# Side-chain choices for a nanobody against a DDT domain-containing protein

An arginine stood out at this site, set in a target loop between a methionine and a lysine and within reach of two of the nanobody's binding loops. The target was a DDT domain-containing protein from Planctomycetota. All structures and binding effects here were computed, not measured.

Target: MSSEPSIYEIAQQTRYPVDAFIFIQRGLDFTVRRIHGDVPKDLDPEDDSTNRHVSGQELCEGLREFAISQYGLMARTVLRRFKIYATEDFGHLVFAMVDAGAMRKTEEDSIADFVDVYDFSDAFGSELQLSQ

Starting nanobody: QVQLVEYGGGSVQAGGYLRLSCVASGSNLFIPTMGWYRQAPGKERELVASIGFFGNTDYADSVKGRFTISRDNAKNTVYLQMNSLKPEDTAVYYCAAFAAGFEFEDYWGQGTQVTVSS

Co-folded model of the target and the binder:
């Protein structure tokens, strides 16, 4: 049993659609590049200076920026299609990947780190106004 | 624990070709970026090519147009097609994998020798 569980298999164990997990994978890639820079051209394997912890709050900020870069004004609408209404939903998705062995966490990392990191209306703007 | 194993190294004449592969095994870990580095004697290890999980690629200027990186995400395998090989391409080639998440983790293979004769 050498194959890892696919993103489709992980999604089947949750209330989230596959597209939500694909978004998280893309956003994690984006976030790592922001925090660690581009892939090093002259990496020394014996140098531990690249070992950096990324907090749940930092992941949430990276996912915010990624969503805006991909969807612009439609970011909140797209995230709603993914069943993502608040930063805690990012936590549920990330920890589903941790539970499946697709991500590693430290002992200090907790889903609580994802609660109320920011308000989606502040982060992505208000929904379209329909009062007129 | 992620293990990286390189295949496909060897000796060829200038103008020849080789195809390297690297299999990442031993973990279900999401690996957003994989790549190939090389190190010639007395030189620093340098990036040859990298590829993201979603297909974005980067190449060293010295190999553009001659080398092609690709990956099979289902198998966590990365490939390097090396065409029009030059003696300057002689080096130990290392596979690298860069995991994402709460920690940045880099994993390296043991290296495979590529020797290009005049």
């Amino acid at each position: 049993m050498s194959s890892e569980p696919s993103i489709y298999e992980i999604a089947q164990q949750t209330r989230y659609p596959v597209d939500a997990f694909i978004f998280i994978q893309r956003g994690l890639d984006f976030t790592v590049r922001r925090i660690h820079g581009d892939v090093p051209k002259d990496l020394d394997p014996e140098d531990d200076s690249t070992n950096r912890h990324v907090s749940g709050q930092e992941l949430c900020e990276g996912l915010r920026e990624f969503a805006i870069s991909q969807y612009g004004l439609m970011a909140r609408t797209v995230l709603r299609r993914f069943k993502i209404y608040a930063t805690e939903d990012f936590g549920h998705l990330v920890f589903a990947m941790v539970d499946a062995g697709a991500m590693r966490k430290t002992e200090e990392d907790s889903i609580a780190d994802f609660v109320d990191v920011y308000d989606f209306s502040d982060a992505f703007g208000s929904e379209l106004q329909l009062s007129q | 624990q992620v293990q990286l194993v390189e295949y496909g190294g060897g000796s060829v004449q200038a103008g020849g070709y080789l195809r390297l592969s690297c299999v990442a095994s031993g973990s279900n870990l999401f690996i957003p970026t994989m790549g190939w580095y090389r190190q010639a004697p007395g030189k620093e290890r340098e990036l040859v090519a990298s590829i993201g999980f979603f297909g974005n690629t980067d190449y060293a200027d010295s190999v553009k147009g001659r080398f092609t990186i690709s990956r099979d995400n289902a198998k966590n395998t990365v490939y390097l097609q090396m065409n029009s090989l030059k003696p300057e391409d002689t080096a130990v080639y290392y596979c690298a994998a860069f995991a994402a998440g709460f920690e940045f983790e880099d994993y390296w293979g043991q290296g495979t020798q590529v020797t290009v004769s005049s």

Numbering runs sequentially along each chain, not by an antibody scheme. Mutations always refer to the binder, and each step modified the template, the best design so far.

Initially, binder CDR3 pushed Phe102 among the target's Leu59, Val94, Phe95 and Phe114. CDR1 lay against the target's Ala102–Arg104 stretch, and the framework met its Pro40–Pro45 loop.

## Step 1: F53Q and G101I

The binder with F53Q and G101I was predicted to underperform the template. In CDR2, Gln53 lost a faint contact with target Gln25. In CDR3, Ile101 packed against target Met103 and Arg104, but binder Phe102 and Phe104 lost hydrophobic contacts. Replacing the compact glycine may have displaced the loop.

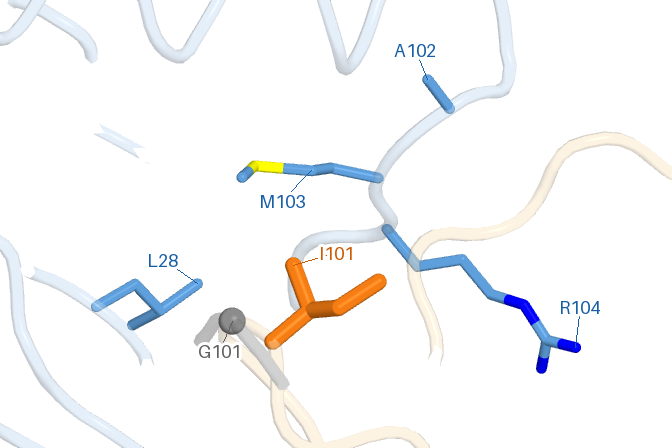
G101I, with the old residue in gray, the new in orange, and target Leu28, Ala102, Met103 and Arg104 in blue. These views use one predicted model apiece and draw its polar contacts as dashes; only those that persist from model to model count as bonds in the text.

## Step 2: L29D and F102I

With L29D and F102I, predicted engagement faded sharply, leaving no reliable pose. In CDR1, Leu29 had rested on target Met103 and Arg104, a nonpolar contact that aspartate would imitate poorly. Isoleucine kept position 102 hydrophobic, but branching beside the backbone may have hindered its hydrogen bond to target Val54.

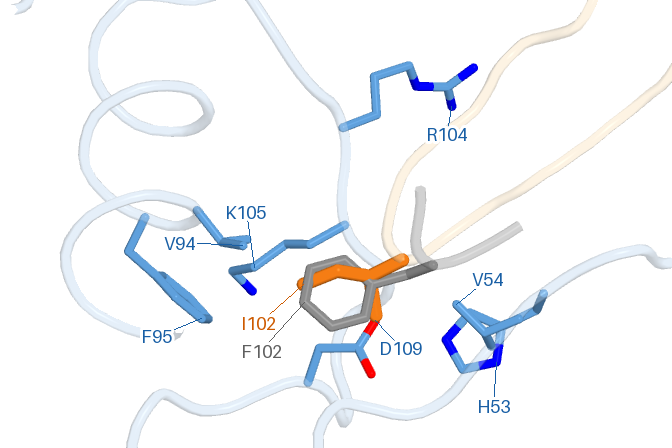
F102I near target Val54, Val94, Phe95 and Asp109.

## Step 3: E103P and Y107F

The complex bearing E103P and Y107F was predicted to be far looser and could not be modelled confidently. In CDR3, Glu103 had packed on target Thr106, while Tyr107 only grazed target Arg104. Proline was the likelier cause, since it would constrain the chain between two residues making backbone hydrogen bonds to the target.

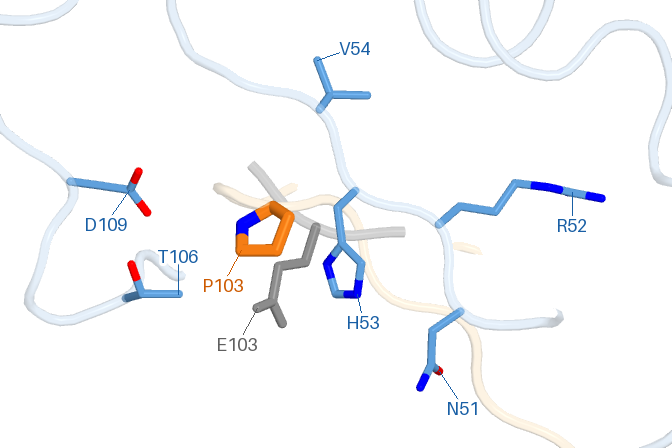
E103P near target Arg52, Val54 and Thr106.

## Step 4: G101W and F102N

Predicted binding after G101W and F102N was greatly reduced, with no credible placement. Tryptophan may not have fitted where glycine had skirted target Val54, Leu59 and Met103. Asparagine also put a polar amide where a ring had filled a largely hydrophobic pocket.

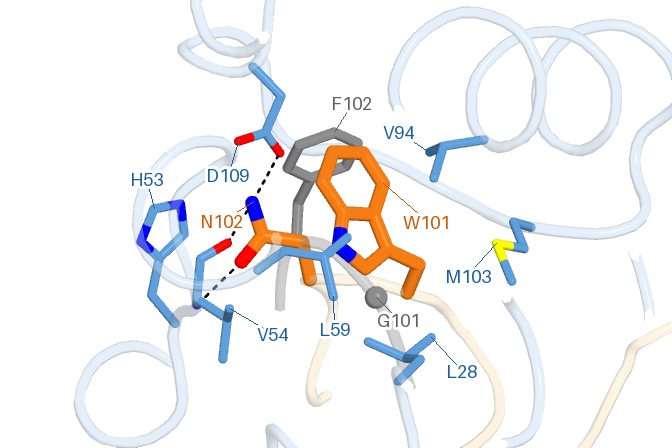
F102N and G101W near target Val54, Leu59, Val94 and Met103.

## Step 5: L29V, F102P, E103F and Y107I

Together, L29V, F102P, E103F and Y107I appeared strongly to disfavor binding, and no dependable model emerged. Proline lacks a backbone NH and could have disrupted the pairing with target Val54. The other mutations altered contacts along the target's Met103–Thr106 stretch, so the cause remained open.

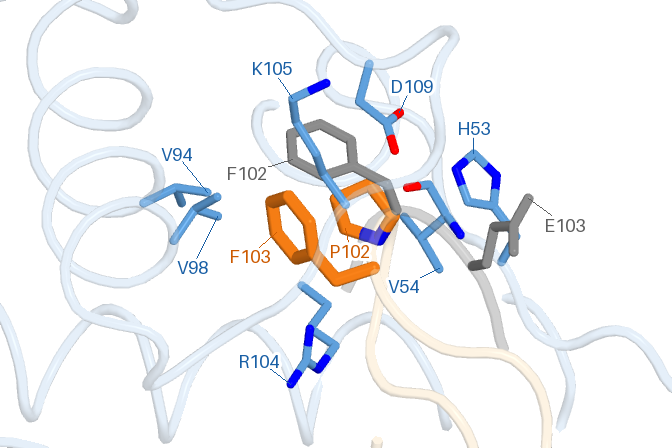
F102P and E103F near target Val54, Val94, Arg104 and Lys105.

## Step 6: F102L and F104I

The binder with F102L and F104I was predicted to outbind the template by a wide margin. Leu102 touched fewer pocket residues, but kept the backbone hydrogen bond to target Val54 and added one to target Arg104. Ile104 retained the contacts with target Val32 and His36, and now packed on target Arg52 as well as bonding to its backbone.

The smaller aliphatic side chains may have let CDR3 settle more closely between the two target loops. Both were carried forward.

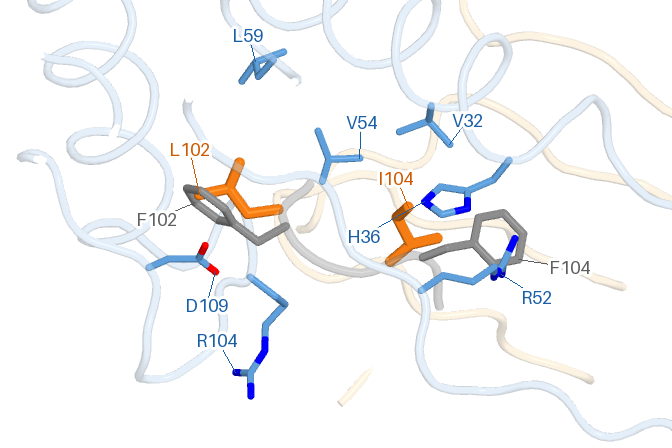
F102L and F104I near target Val32, Arg52, Val54 and Arg104.

## Step 7: E103R and E105D

With E103R and E105D, predicted engagement remained steady. Binder Arg103 kept the glutamate's backbone bond and packing along target Arg104–Thr106, but brought like charges together. Nearby in CDR3, Asp105 formed a salt bridge with target Arg104. The effects may have cancelled, and the template stayed.

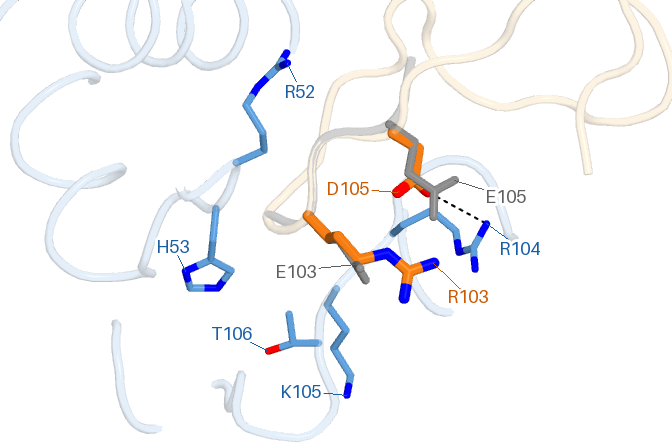
E103R and E105D near target Arg104, Lys105 and Thr106.

## Step 8: L29F, F54L, G101R and L102F

The complex bearing L29F, F54L, G101R and L102F was predicted to be much looser, with no trustworthy pose. Restoring Phe102 seemed an insufficient explanation, since the starting design had accommodated it. Arg101 may have crowded or repelled target Arg104, though the changes at binder Leu29 and Phe54, which had packed on target Met103 and Arg26 respectively, could also have contributed.

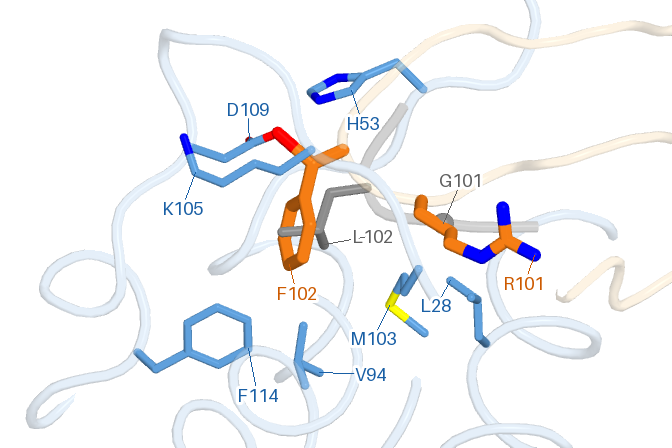
L102F and G101R near target Leu28, Val94, Met103 and Phe114.

## Step 9: F98N and E105H

Predicted binding after F98N and E105H fell steeply. At the base of CDR3, Phe98 had covered target Val39, whereas asparagine only brushed target Arg52. His105 packed on target Arg104, and binder Glu103 gained a salt bridge to it. Losing the hydrophobic cover probably outweighed those gains.

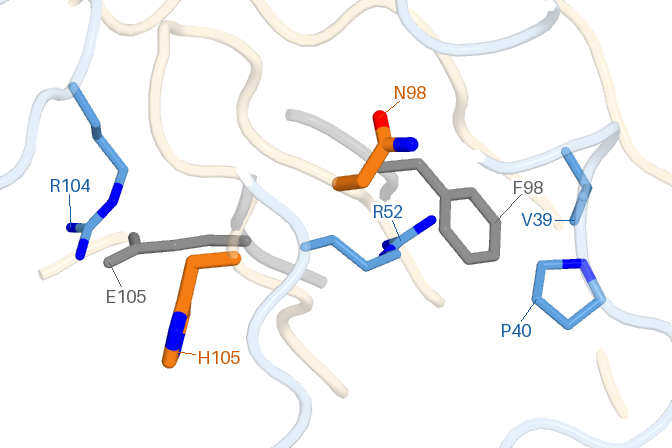
E105H and F98N near target Val39, Pro40, Arg52 and Arg104.

## Step 10: F54D, L102A, I104L and E105Q

As a set, F54D, L102A, I104L and E105Q appeared to disfavor binding. Binder Asp54 gained a salt bridge with target Arg26 but sat near target Asp29, and Gln105 made no lasting contact. Ala102 lost target Val94, Leu104 lost target Val32, and both lost their backbone hydrogen bonds. This suggested that CDR3 had partly come unseated.

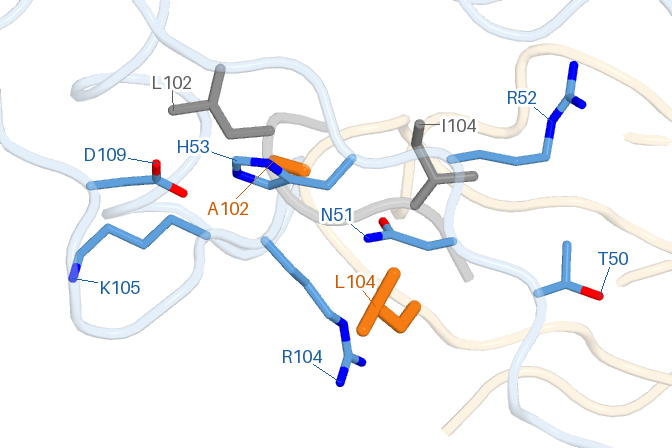
L102A and I104L near target Arg52, His53, Arg104 and Lys105.

## Step 11: F54Q, N56R, E103R and D106V

The binder with F54Q, N56R, E103R and D106V was predicted to outbind the template. In CDR2, Arg56 formed a salt bridge with target Asp38, while Gln54 gave up most of the packing on target Arg26. In CDR3, Arg103 kept the glutamate's contacts, and Val106 forfeited a salt bridge with target Arg52.

The new pairing with target Asp38 was a plausible source of the gain, though it was not isolated. All four mutations entered the template.

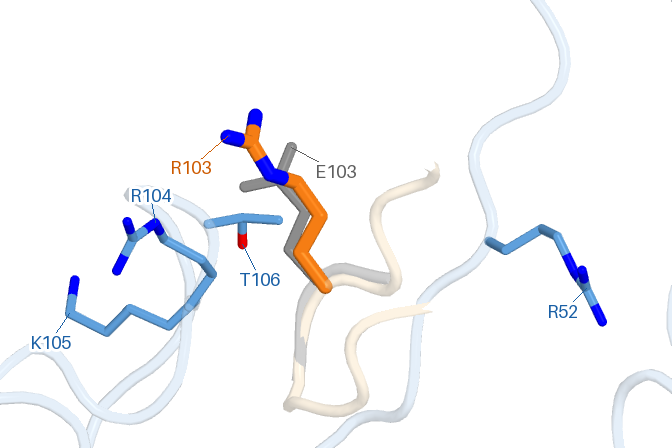
E103R near target Arg52, Arg104, Lys105 and Thr106.

## Step 12: L29V and I104W

With L29V and I104W, predicted engagement faded. The shorter Val29 reached target Ala102 but no longer Met103 or Arg104. Trp104 held on to target Arg52 but lost Val32 and His53, perhaps because its broad ring fitted poorly where isoleucine had sat.

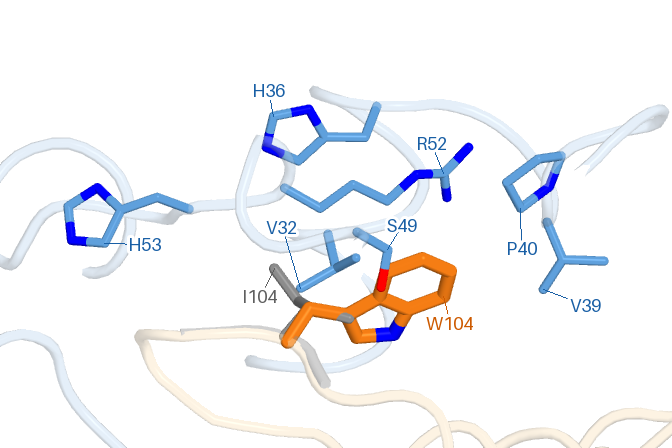
I104W near target Val32, His36, Arg52 and His53.

## Step 13: N28L and R103W

The complex bearing N28L and R103W was predicted to be looser. In CDR1, Leu28 packed along target Glu4–Ser6 but could not make asparagine's hydrogen bond to the backbone of target Pro5. Trp103 added contacts with target Asn51–His53, while binder Gln1 and Glu105 lost some with target Arg104. The extra packing apparently did not compensate.

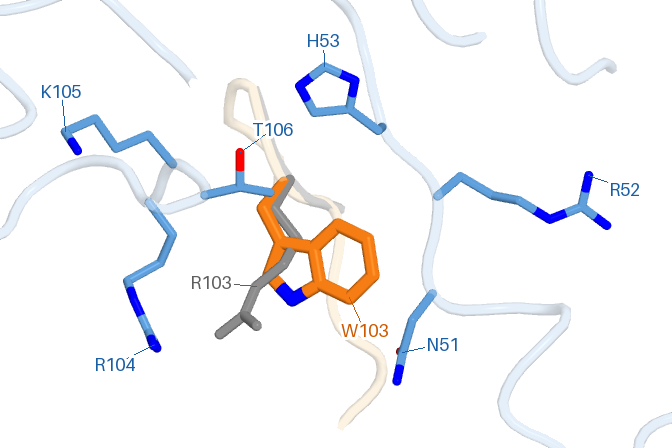
R103W between target Asn51–His53 and Arg104–Thr106.

## Step 14: F53Y and R103K

Predicted binding after F53Y and R103K was essentially unchanged, and neither was kept. Tyr53, like the phenylalanine, found no stable partner. Lys103 reproduced the arginine's backbone bond and packing along target Arg104–Thr106, as expected of another long, flexible side chain.

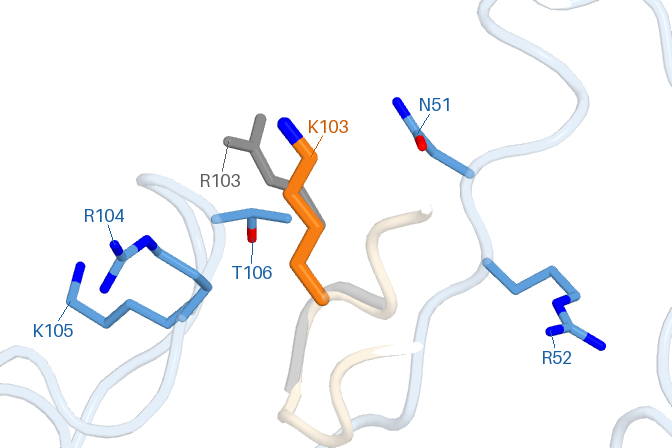
R103K near target Arg104, Lys105 and Thr106.

## Step 15: S50W, F53K, A100F and L102N

Combined, S50W, F53K, A100F and L102N appeared to disfavor binding heavily, and the pose became uncertain. Large rings replaced CDR2 Ser50, beside target Val39, and CDR3 Ala100, against target Leu28, where they may have clashed. Position 53 had no contact to lose, but asparagine again put a polar group into the hydrophobic pocket.

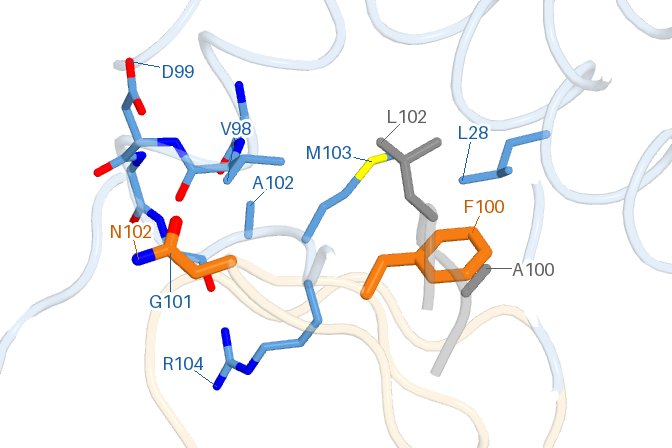
L102N and A100F laid onto the template's pose, near target Leu28, Val98 and Met103.

## Step 16: F53M and E105D

The binder with F53M and E105D was predicted to outbind the template, and both were kept. Flexible Met53 packed on target Asp29, which phenylalanine had not reached. Asp105 preserved the salt bridge with target Arg104, and binder Leu102 gained target Phe114, although binder Leu29 lost some packing. E105D had been part of a neutral pair in step 7, hinting at a role for methionine without establishing it.

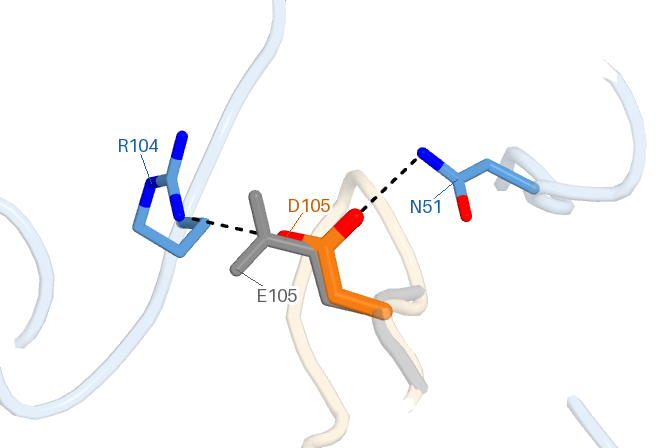
E105D near target Asn51 and Arg104.

## The resulting design

Step 16 gave the best design, with a confidently modelled interface and far stronger predicted binding than the start. It carried F53M, F54Q, N56R, F102L, E103R, F104I, E105D and D106V.

Final nanobody: QVQLVEYGGGSVQAGGYLRLSCVASGSNLFIPTMGWYRQAPGKERELVASIGMQGRTDYADSVKGRFTISRDNAKNTVYLQMNSLKPEDTAVYYCAAFAAGLRIDVYWGQGTQVTVSS

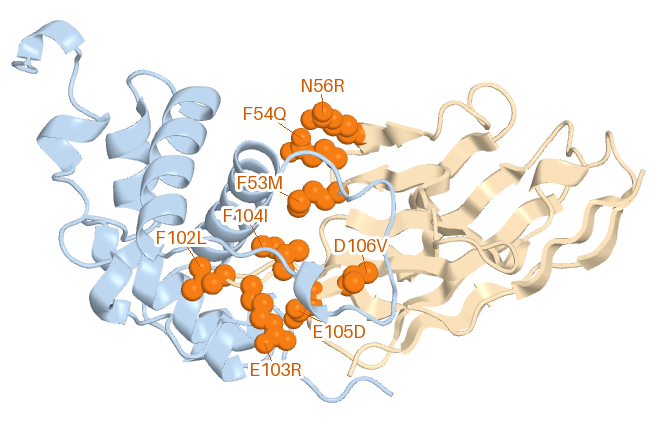
The whole final complex, with the target pale blue, the binder pale orange and the changed side chains as orange spheres.

## What the predictions favored

Because mutations always came in groups, each preference was an inference. The predictions favored a CDR3 hydrogen-bonded through its backbone to target Arg52, Val54 and Arg104. Medium aliphatic side chains suited it best: binder Leu102 toward target Val94 and Phe114, and binder Ile104 against target Val32. Binder position 103 accepted long side chains of either charge.

Around that core, the favored binder kept Phe98 over target Val39, Asn28 bonded to the target's N-terminal backbone, and Phe30 against target Leu28. Its Arg56 paired with target Asp38, its Asp105 with target Arg104, and its Met53 packed on target Asp29.

Designs fared worse in the predictions with bulk at binder positions 100 or 101, proline at 102 or 103, tryptophan at 103 or 104, or asparagine at 98 or 102. Added contacts elsewhere did not rescue a design whose CDR3 had lost its hydrophobic anchors.